Student: The target is a DUF5615 domain-containing protein from Imperialibacter, or possibly one domain of it. Its sequence is: MLLADENLSLSIILELRQADFSVFSIFDESRGVSDEEVIRLATQKSASIVTEDKDFGELVFAHQIKDCSVILLRYNSEEEKEQVTKRLLHFLFGNYPFRQTIFATISSKKTRITII

The starting design is a minibinder of 94 residues: QPPSIERIREIAEEAGGDPFKNYKMLKAYFLELLKEFGVKVSKEQMERLKTVMRRSAYEPNFDPEAMARGLTEVLLSDSSSSNKAAALALALAQ

Modelled complex:
């Protein structure tokens, strides 16, 4: 299961669902929860978090989160968003479900993976 | 039509090298096979079957035989799976 944080673009959620991934949307199901609560929900659901929030990614390292994988998407335009979405789908098709807890950053030009 | 590795190959060719289209078409085909053979799978087994198809569809050189073996392994992983699952697995080996 993937968990979309509150600010993840709806178009990305729809692309993930069209690729037949199960997506729990914080926006739809649990609006206004703290980032700590998002991490707790993801751990409870055995879900990997998909987020656009760079500050959320920094919280993972500050709290030494090792209980769930996090994928941080980085883009600054609609064109980059389309490229990042395609990269995300290719990454998931090749690697999901993950064998280890990971932190990944996906931009239009590269994917960076850290085992945590 | 009977299940076959050749049918899997034909579907992949129709997808034109698009792994997302290949996955969707192969999943639709495989769901029909489950229905035709009367095979019931758990939610966990279904997710494992999807994972096999996604990873196979992502490979640069799609290998229908490797995918069929992966699907067979999942189908037979639960020993309480019926003779129906074994029949489908055998048919996919053709």
């Amino acid at each position: 299961m993937l968990l979309a944080d509150e600010n993840l673009s709806l178009s990305i959620i729809l692309e993930l669902r069209q690729a037949d991934f199960s997506v729990f949307s914080i926006f739809d199901e649990s609006r206004g929860v703290s980032d700590e609560e998002v991490i707790r929900l993801a751990t409870q659901k055995s879900a990997s978090i998909v987020t656009e929030d760079k500050d959320f990614g920094e919280l993972v390292f500050a709290h030494q989160i090792k209980d769930c994988s996090v994928i941080l998407l980085r883009y600054n335009s609609e064109e980059e968003k389309e490229q990042v979405t395609k990269r995300l789908l290719h990454f998931l098709f090749g690697n999901y479900p993950f064998r280890q807890t990971i932190f990944a950053t996906i931009s239009s030009k590269k994917t960076r993976i850290t085992i945590i | 039509q009977p299940p076959s590795i050749e049918r899997i190959r034909e579907i992949a060719e129709e997808a034109g090298g698009d792994p997302f289209k290949n996955y969707k078409m192969l999943k639709a085909y495989f769901l029909e096979l489950l229905k035709e053979f009367g095979v019931k799978v758990s939610k966990e087994q279904m997710e494992r079957l999807k994972t096999v198809m996604r990873r196979s569809a992502y490979e640069p050189n799609f290998d229908p035989e490797a995918m069929a073996r992966g699907l067979t392994e999942v189908l037979l992983s639960d020993s309480s799976s019926s003779n129906k699952a074994a029949a489908l697995a055998l048919a996919l080996a053709q």

What is the site like?

Tutor: It combines a helical surface, including the target's Leu89, His90 and Phe93, with loops bearing acidic Asp20 and nonpolar Phe21 and Pro97. The binder meets it with helices 2 and 3. Nothing here is measured: every structure and every effect on binding is a computed prediction.

Student: Each round makes substitutions in the incumbent, the best design so far. What comes of Arg54Tyr, in helix 3?

Tutor: It scores far below the starting design. Arg54 lies against the target's Phe21 and Phe93 and hydrogen bonds to the backbone of Asp20. The variant has no reliable placement, so its contacts are unknown. A rigid ring probably cannot reproduce arginine's flexible stem and polar tip.

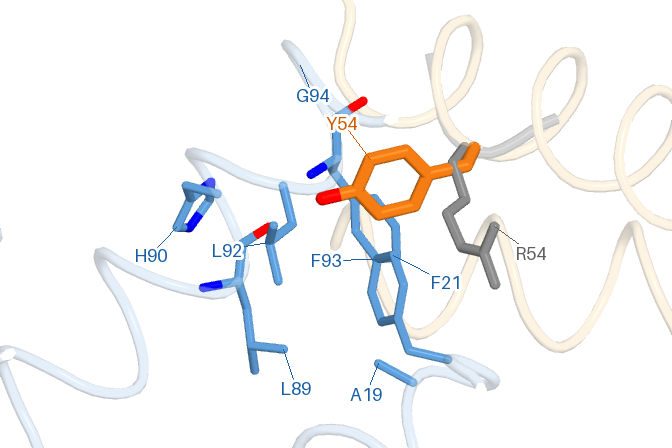
Arg54Tyr overlaid on the incumbent's pose, with the old side chain gray, the new one orange and target residues, including Phe21 and Phe93, blue. Each close-up shows one of several predicted models, with close polar atoms joined by dashes; only those that persist from model to model count as bonds in the text.

Student: And Lys24Arg, in helix 2?

Tutor: Predicted affinity is essentially unchanged, so the incumbent stays. Lysine hydrogen bonds to the backbone of the target's Gln18, whereas arginine only grazes that residue, suggesting the bond contributes little.

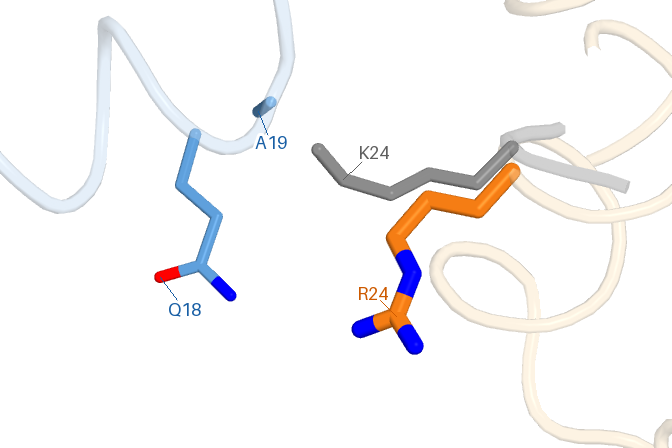
Lys24Arg beside the target's Gln18 and Ala19.

Student: How does Arg54Ile fare?

Tutor: It is predicted to be very damaging, and no dependable complex emerges. Isoleucine is hydrophobic, like the target's two phenylalanines, but it is short and its side chain cannot donate arginine's hydrogen bond. Greasiness alone seems insufficient here.

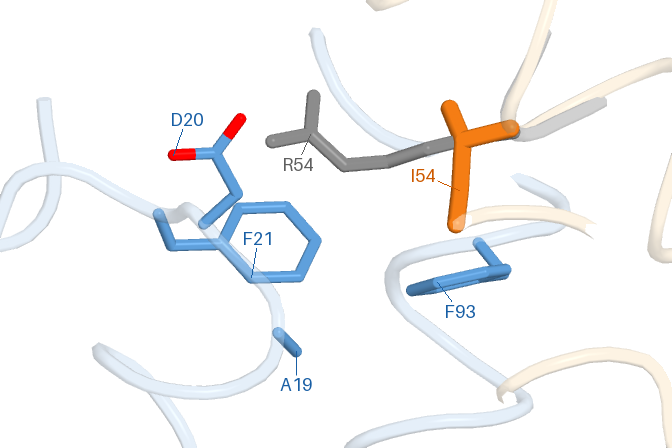
Arg54Ile overlaid on the incumbent's pose, near the target's Asp20, Phe21 and Phe93.

Student: What about Thr51Ala, in helix 3?

Tutor: It is predicted to be tolerated, without a gain, and is not kept. Threonine rests against the target's Pro97, which the smaller alanine hardly reaches. That packing appears dispensable.

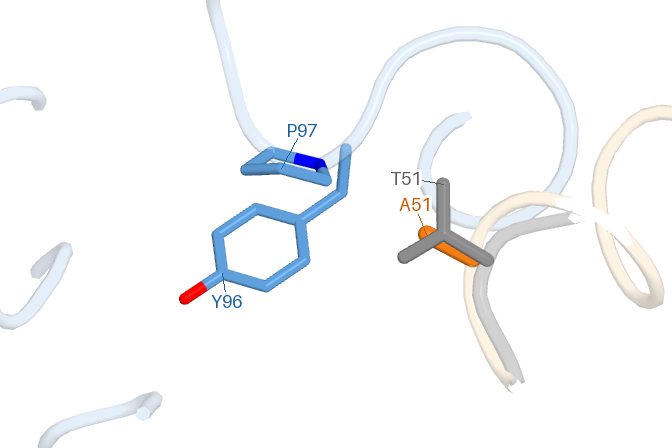
Thr51Ala with the target's Tyr96 and Pro97.

Student: What does Pro19Asn do in helix 2?

Tutor: Predicted affinity decreases sharply. Pro19 only brushes the target's His90 and Phe93, so its contacts do not explain why the variant cannot be placed with confidence. Proline's restricted backbone may help shape this part of the helix.

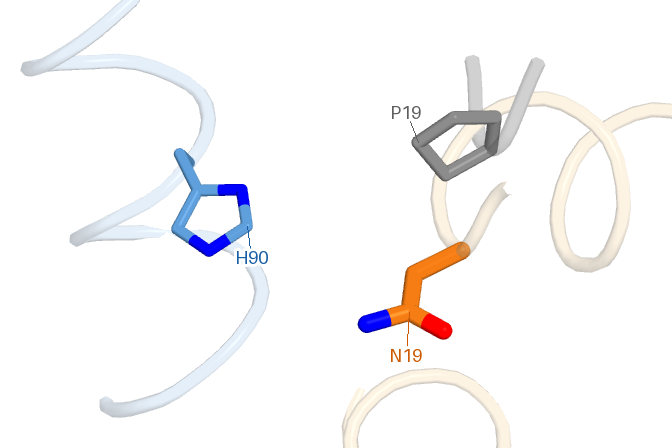
Pro19Asn next to the target's His90.

Student: How does the round with Lys27Arg/Arg54Val go?

Tutor: The pair is computed to be strongly unfavorable, leaving the binding geometry uncertain. Lys27, in helix 2, forms a salt bridge with the target's Asp20. Arginine preserves that positive charge, while valine lacks Arg54's reach and polar tip. The earlier rounds make valine the likelier cause, but the effects are not separated.

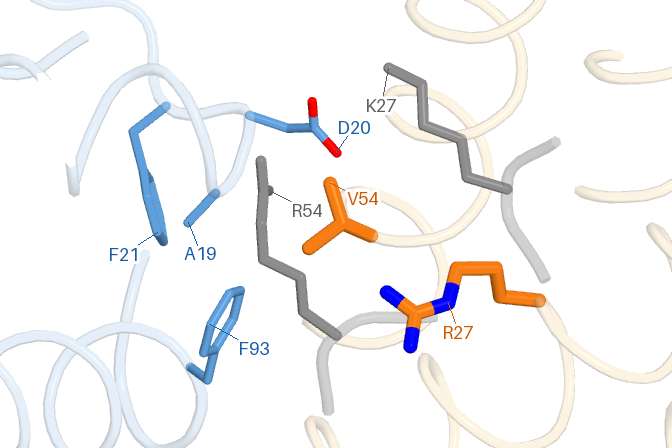
Lys27Arg/Arg54Val with the target's Asp20, Phe21 and Phe93.

Student: And Phe37Tyr, further along helix 2?

Tutor: It scores level with the incumbent, which stays. Neither ring makes a lasting contact with the target, so the added hydroxyl has no evident partner there.

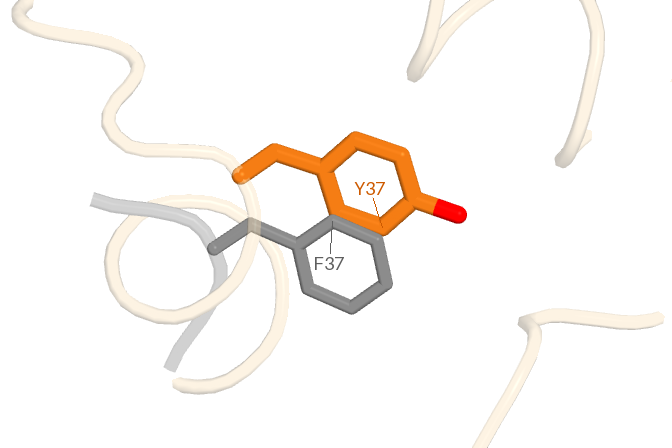
Phe37Tyr, with no target residue close enough to be drawn.

Student: What happens with Tyr23Ile, in the same helix?

Tutor: There is a large decrease in predicted affinity. Tyr23 sits against the target's Asp20 and Phe93 and hydrogen bonds to Asp20. Isoleucine offers neither a flat ring nor a hydroxyl, which may be why the variant finds no convincing fit.

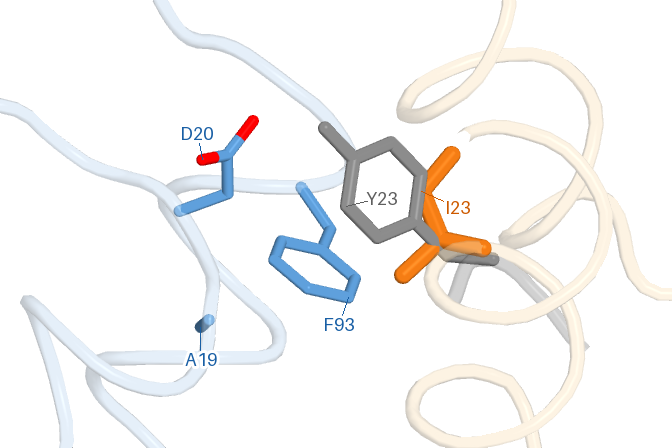
Tyr23Ile facing the target's Ala19, Asp20 and Phe93.

Student: What about Lys27Tyr/Lys50Met?

Tutor: That scores far below the incumbent, with no trustworthy arrangement on the target. These lysines reach from helices 2 and 3 to form salt bridges with the target's Asp20, and both replacements are neutral. Removing both charges may leave the carboxylate poorly compensated, though tyrosine's bulk could also matter.

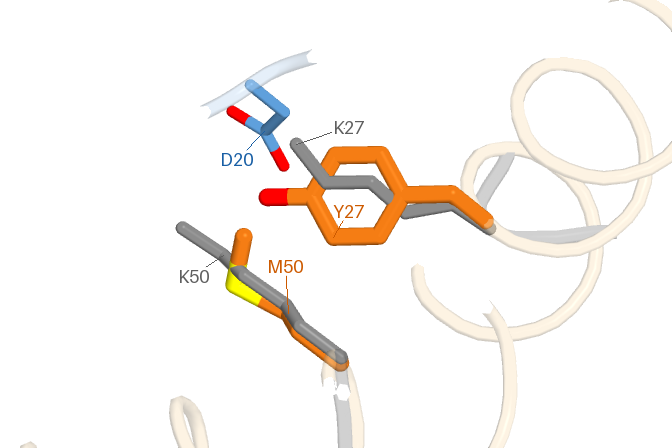
Lys27Tyr/Lys50Met overlaid on the incumbent's pose, around the target's Asp20.

Student: And Lys50Arg/Arg55Tyr, both in helix 3?

Tutor: Together they are predicted to be severely damaging, and the new contacts cannot be assigned. Arginine could in principle keep Lys50's salt bridge. Arg55, however, hydrogen bonds to the backbone of the target's Asn95, Tyr96 and Pro97, a network that tyrosine's hydroxyl is unlikely to match. That is a plausible cause, although neither substitution is tried alone.

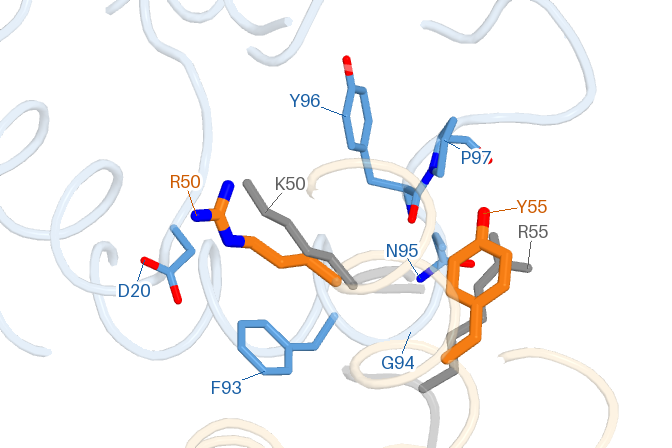
Lys50Arg/Arg55Tyr with the target's Asp20, Asn95, Tyr96 and Pro97.

Student: What follows from Phe20Met/Tyr23Arg, in helix 2?

Tutor: Predicted affinity decreases steeply, and the binder's position becomes uncertain. Its Phe20 nestles against the target's Leu89, His90 and Phe93, and its Tyr23 also touches Phe93. Exchanging both rings for flexible chains, one of them charged, probably disrupts this aromatic cluster.

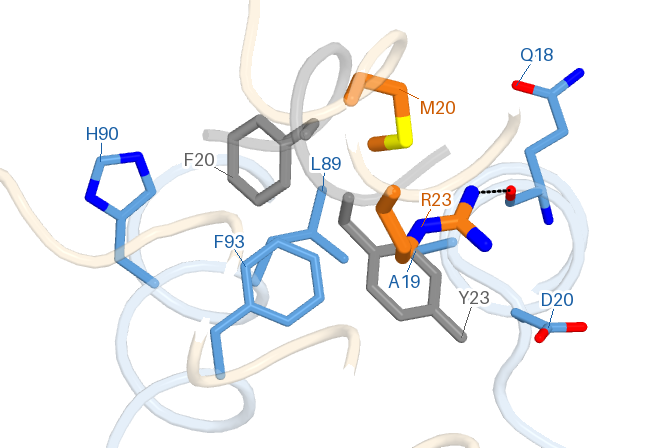
Phe20Met/Tyr23Arg near the target's Asp20, Leu89, His90 and Phe93.

Student: How about Tyr58His, in helix 3?

Tutor: It scores far above the starting design and becomes the incumbent. Tyrosine lies against the target's His90, Phe93 and Gly94. Histidine keeps those contacts and adds a hydrogen bond to the backbone of His90. The smaller ring seems to put a polar nitrogen where the target can use it, without sacrificing packing.

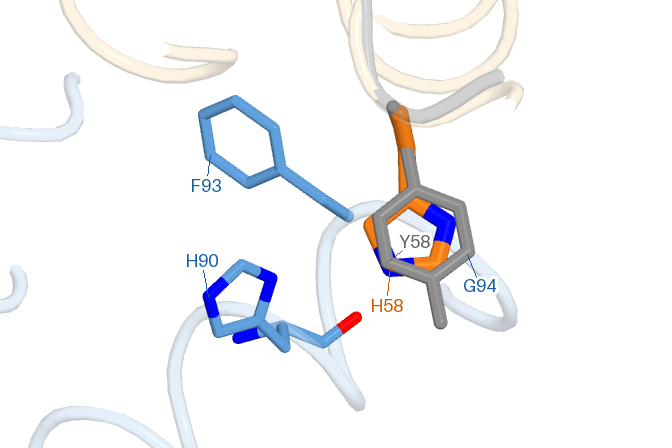
Tyr58His beside the target's His90, Phe93 and Gly94.

Student: With His58 in place, what does Phe37Ala/Lys50Phe do?

Tutor: Predicted affinity increases, and both substitutions are carried forward. Position 37 makes no consistent target contact before or after. Phe50 gives up the salt bridge but still leans on the target's Asp20, while the binder's Glu47 gains a hydrogen bond to the target's Ser22. Perhaps Lys27 supplies enough positive charge and helix 3 settles differently, but neither substitution can take the credit alone.

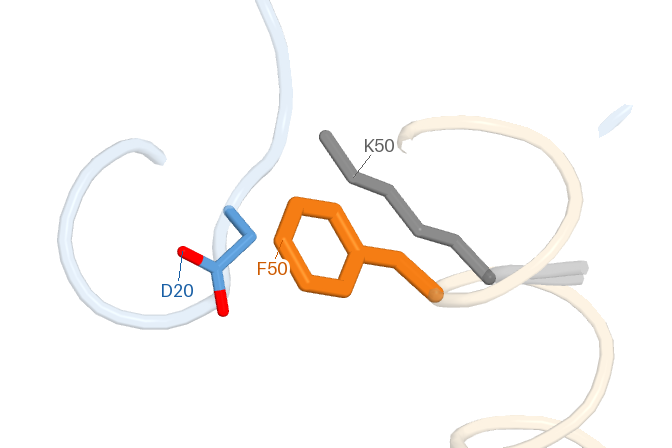
Lys50Phe next to the target's Asp20.

Student: What comes of Phe50Tyr/Arg54Leu?

Tutor: This round is computed to be highly unfavorable and yields no credible complex. In the incumbent, Phe50 touches the target's Asp20, while Arg54 still contacts Phe21 and Phe93, its hydrogen bond now going to the backbone of the target's Ala19. Leucine cannot supply that bond, consistent with the other replacements of Arg54, though the new hydroxyl at position 50 may contribute.

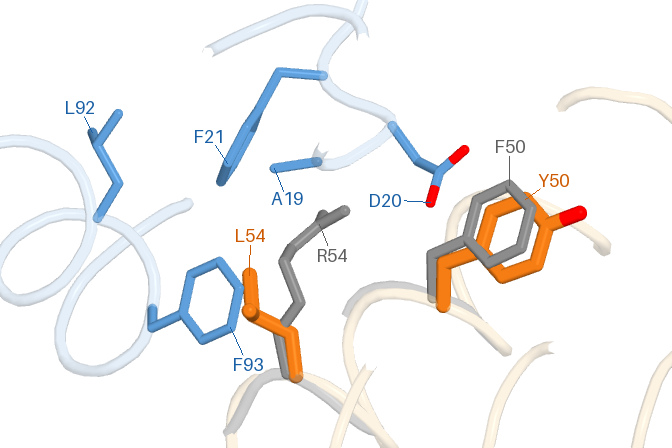
Phe50Tyr/Arg54Leu overlaid on the incumbent's pose, near the target's Ala19, Asp20, Phe21 and Phe93.

Student: And Tyr23Met/Phe50Asn?

Tutor: It scores far below the incumbent, with its placement unresolved. Tyr23 covers the target's Ala19, Asp20 and Phe93, and Phe50 flanks Asp20. The pair removes both rings and the hydroxyl that bonds to Asp20. Losing tyrosine may be enough, as Tyr23Ile suggests, but asparagine's share is unknown.

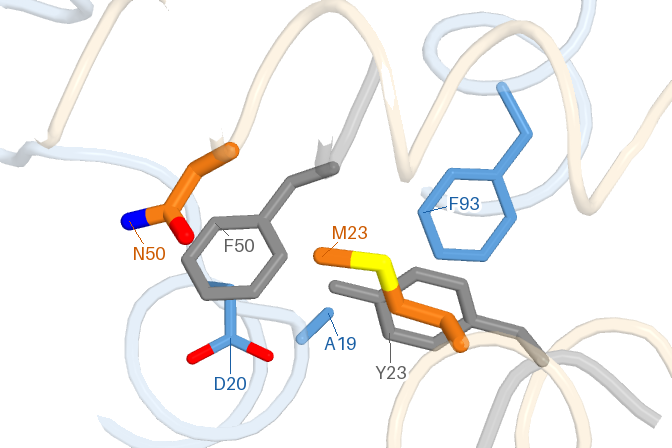
Tyr23Met/Phe50Asn with the target's Ala19, Asp20 and Phe93.

Student: What about Ala68Met/Thr72Val, in helix 4?

Tutor: The pair is computed to be neutral and is not retained. Neither position engages the target steadily in either design, so the extra hydrophobic character presumably adds nothing to the interface.

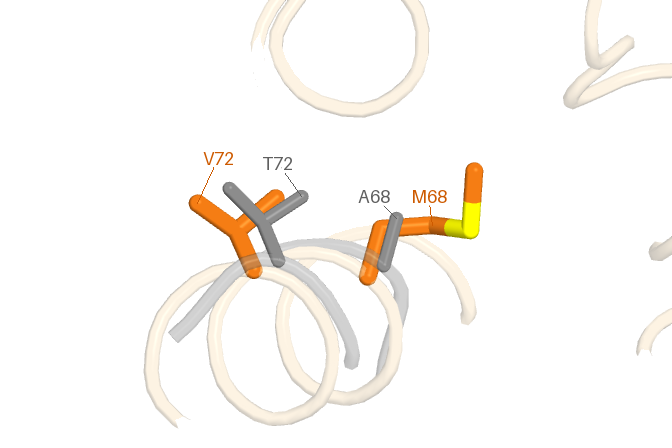
Ala68Met/Thr72Val, with no target residue near enough to be shown.

Student: Which design is best overall?

Tutor: The one carrying Phe37Ala/Lys50Phe/Tyr58His, which scores far above the start and has a confidently predicted interface. Its sequence is: QPPSIERIREIAEEAGGDPFKNYKMLKAYFLELLKEAGVKVSKEQMERLFTVMRRSAHEPNFDPEAMARGLTEVLLSDSSSSNKAAALALALAQ

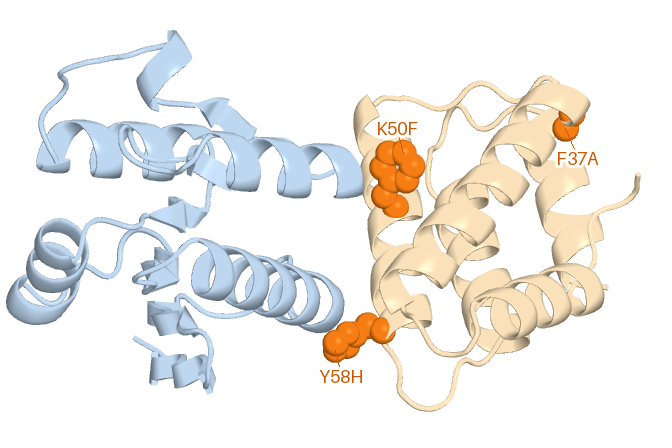
The whole final complex, with the target pale blue, the binder pale orange and side chains that differ from the start as orange spheres.

Student: So what does this target want from a binder?

Tutor: The predictions favor side chains that pack and hydrogen bond at once around the target's Phe93: tyrosine at binder position 23, arginine at 54 and histidine at 58. Single substitutions support each of these, and also proline at 19, perhaps for its shape.

With less certainty, since the evidence comes from pairs, they favor the binder's Phe20 against the target's helical surface, positive Lys27 beside the target's Asp20, and Arg55 bonding to the target's loop backbone. Binder position 50 need not be charged, as phenylalanine is accommodated with Lys27 present. Positions 24, 37, 51, 68 and 72 appear permissive for the substitutions tried.

The predictions argue against replacing Arg54 with a hydrophobic or aromatic residue, removing Tyr23's ring and hydroxyl, or neutralizing positions 27 and 50 together. They favor keeping the packing while giving the target's carboxylate and exposed backbone polar partners.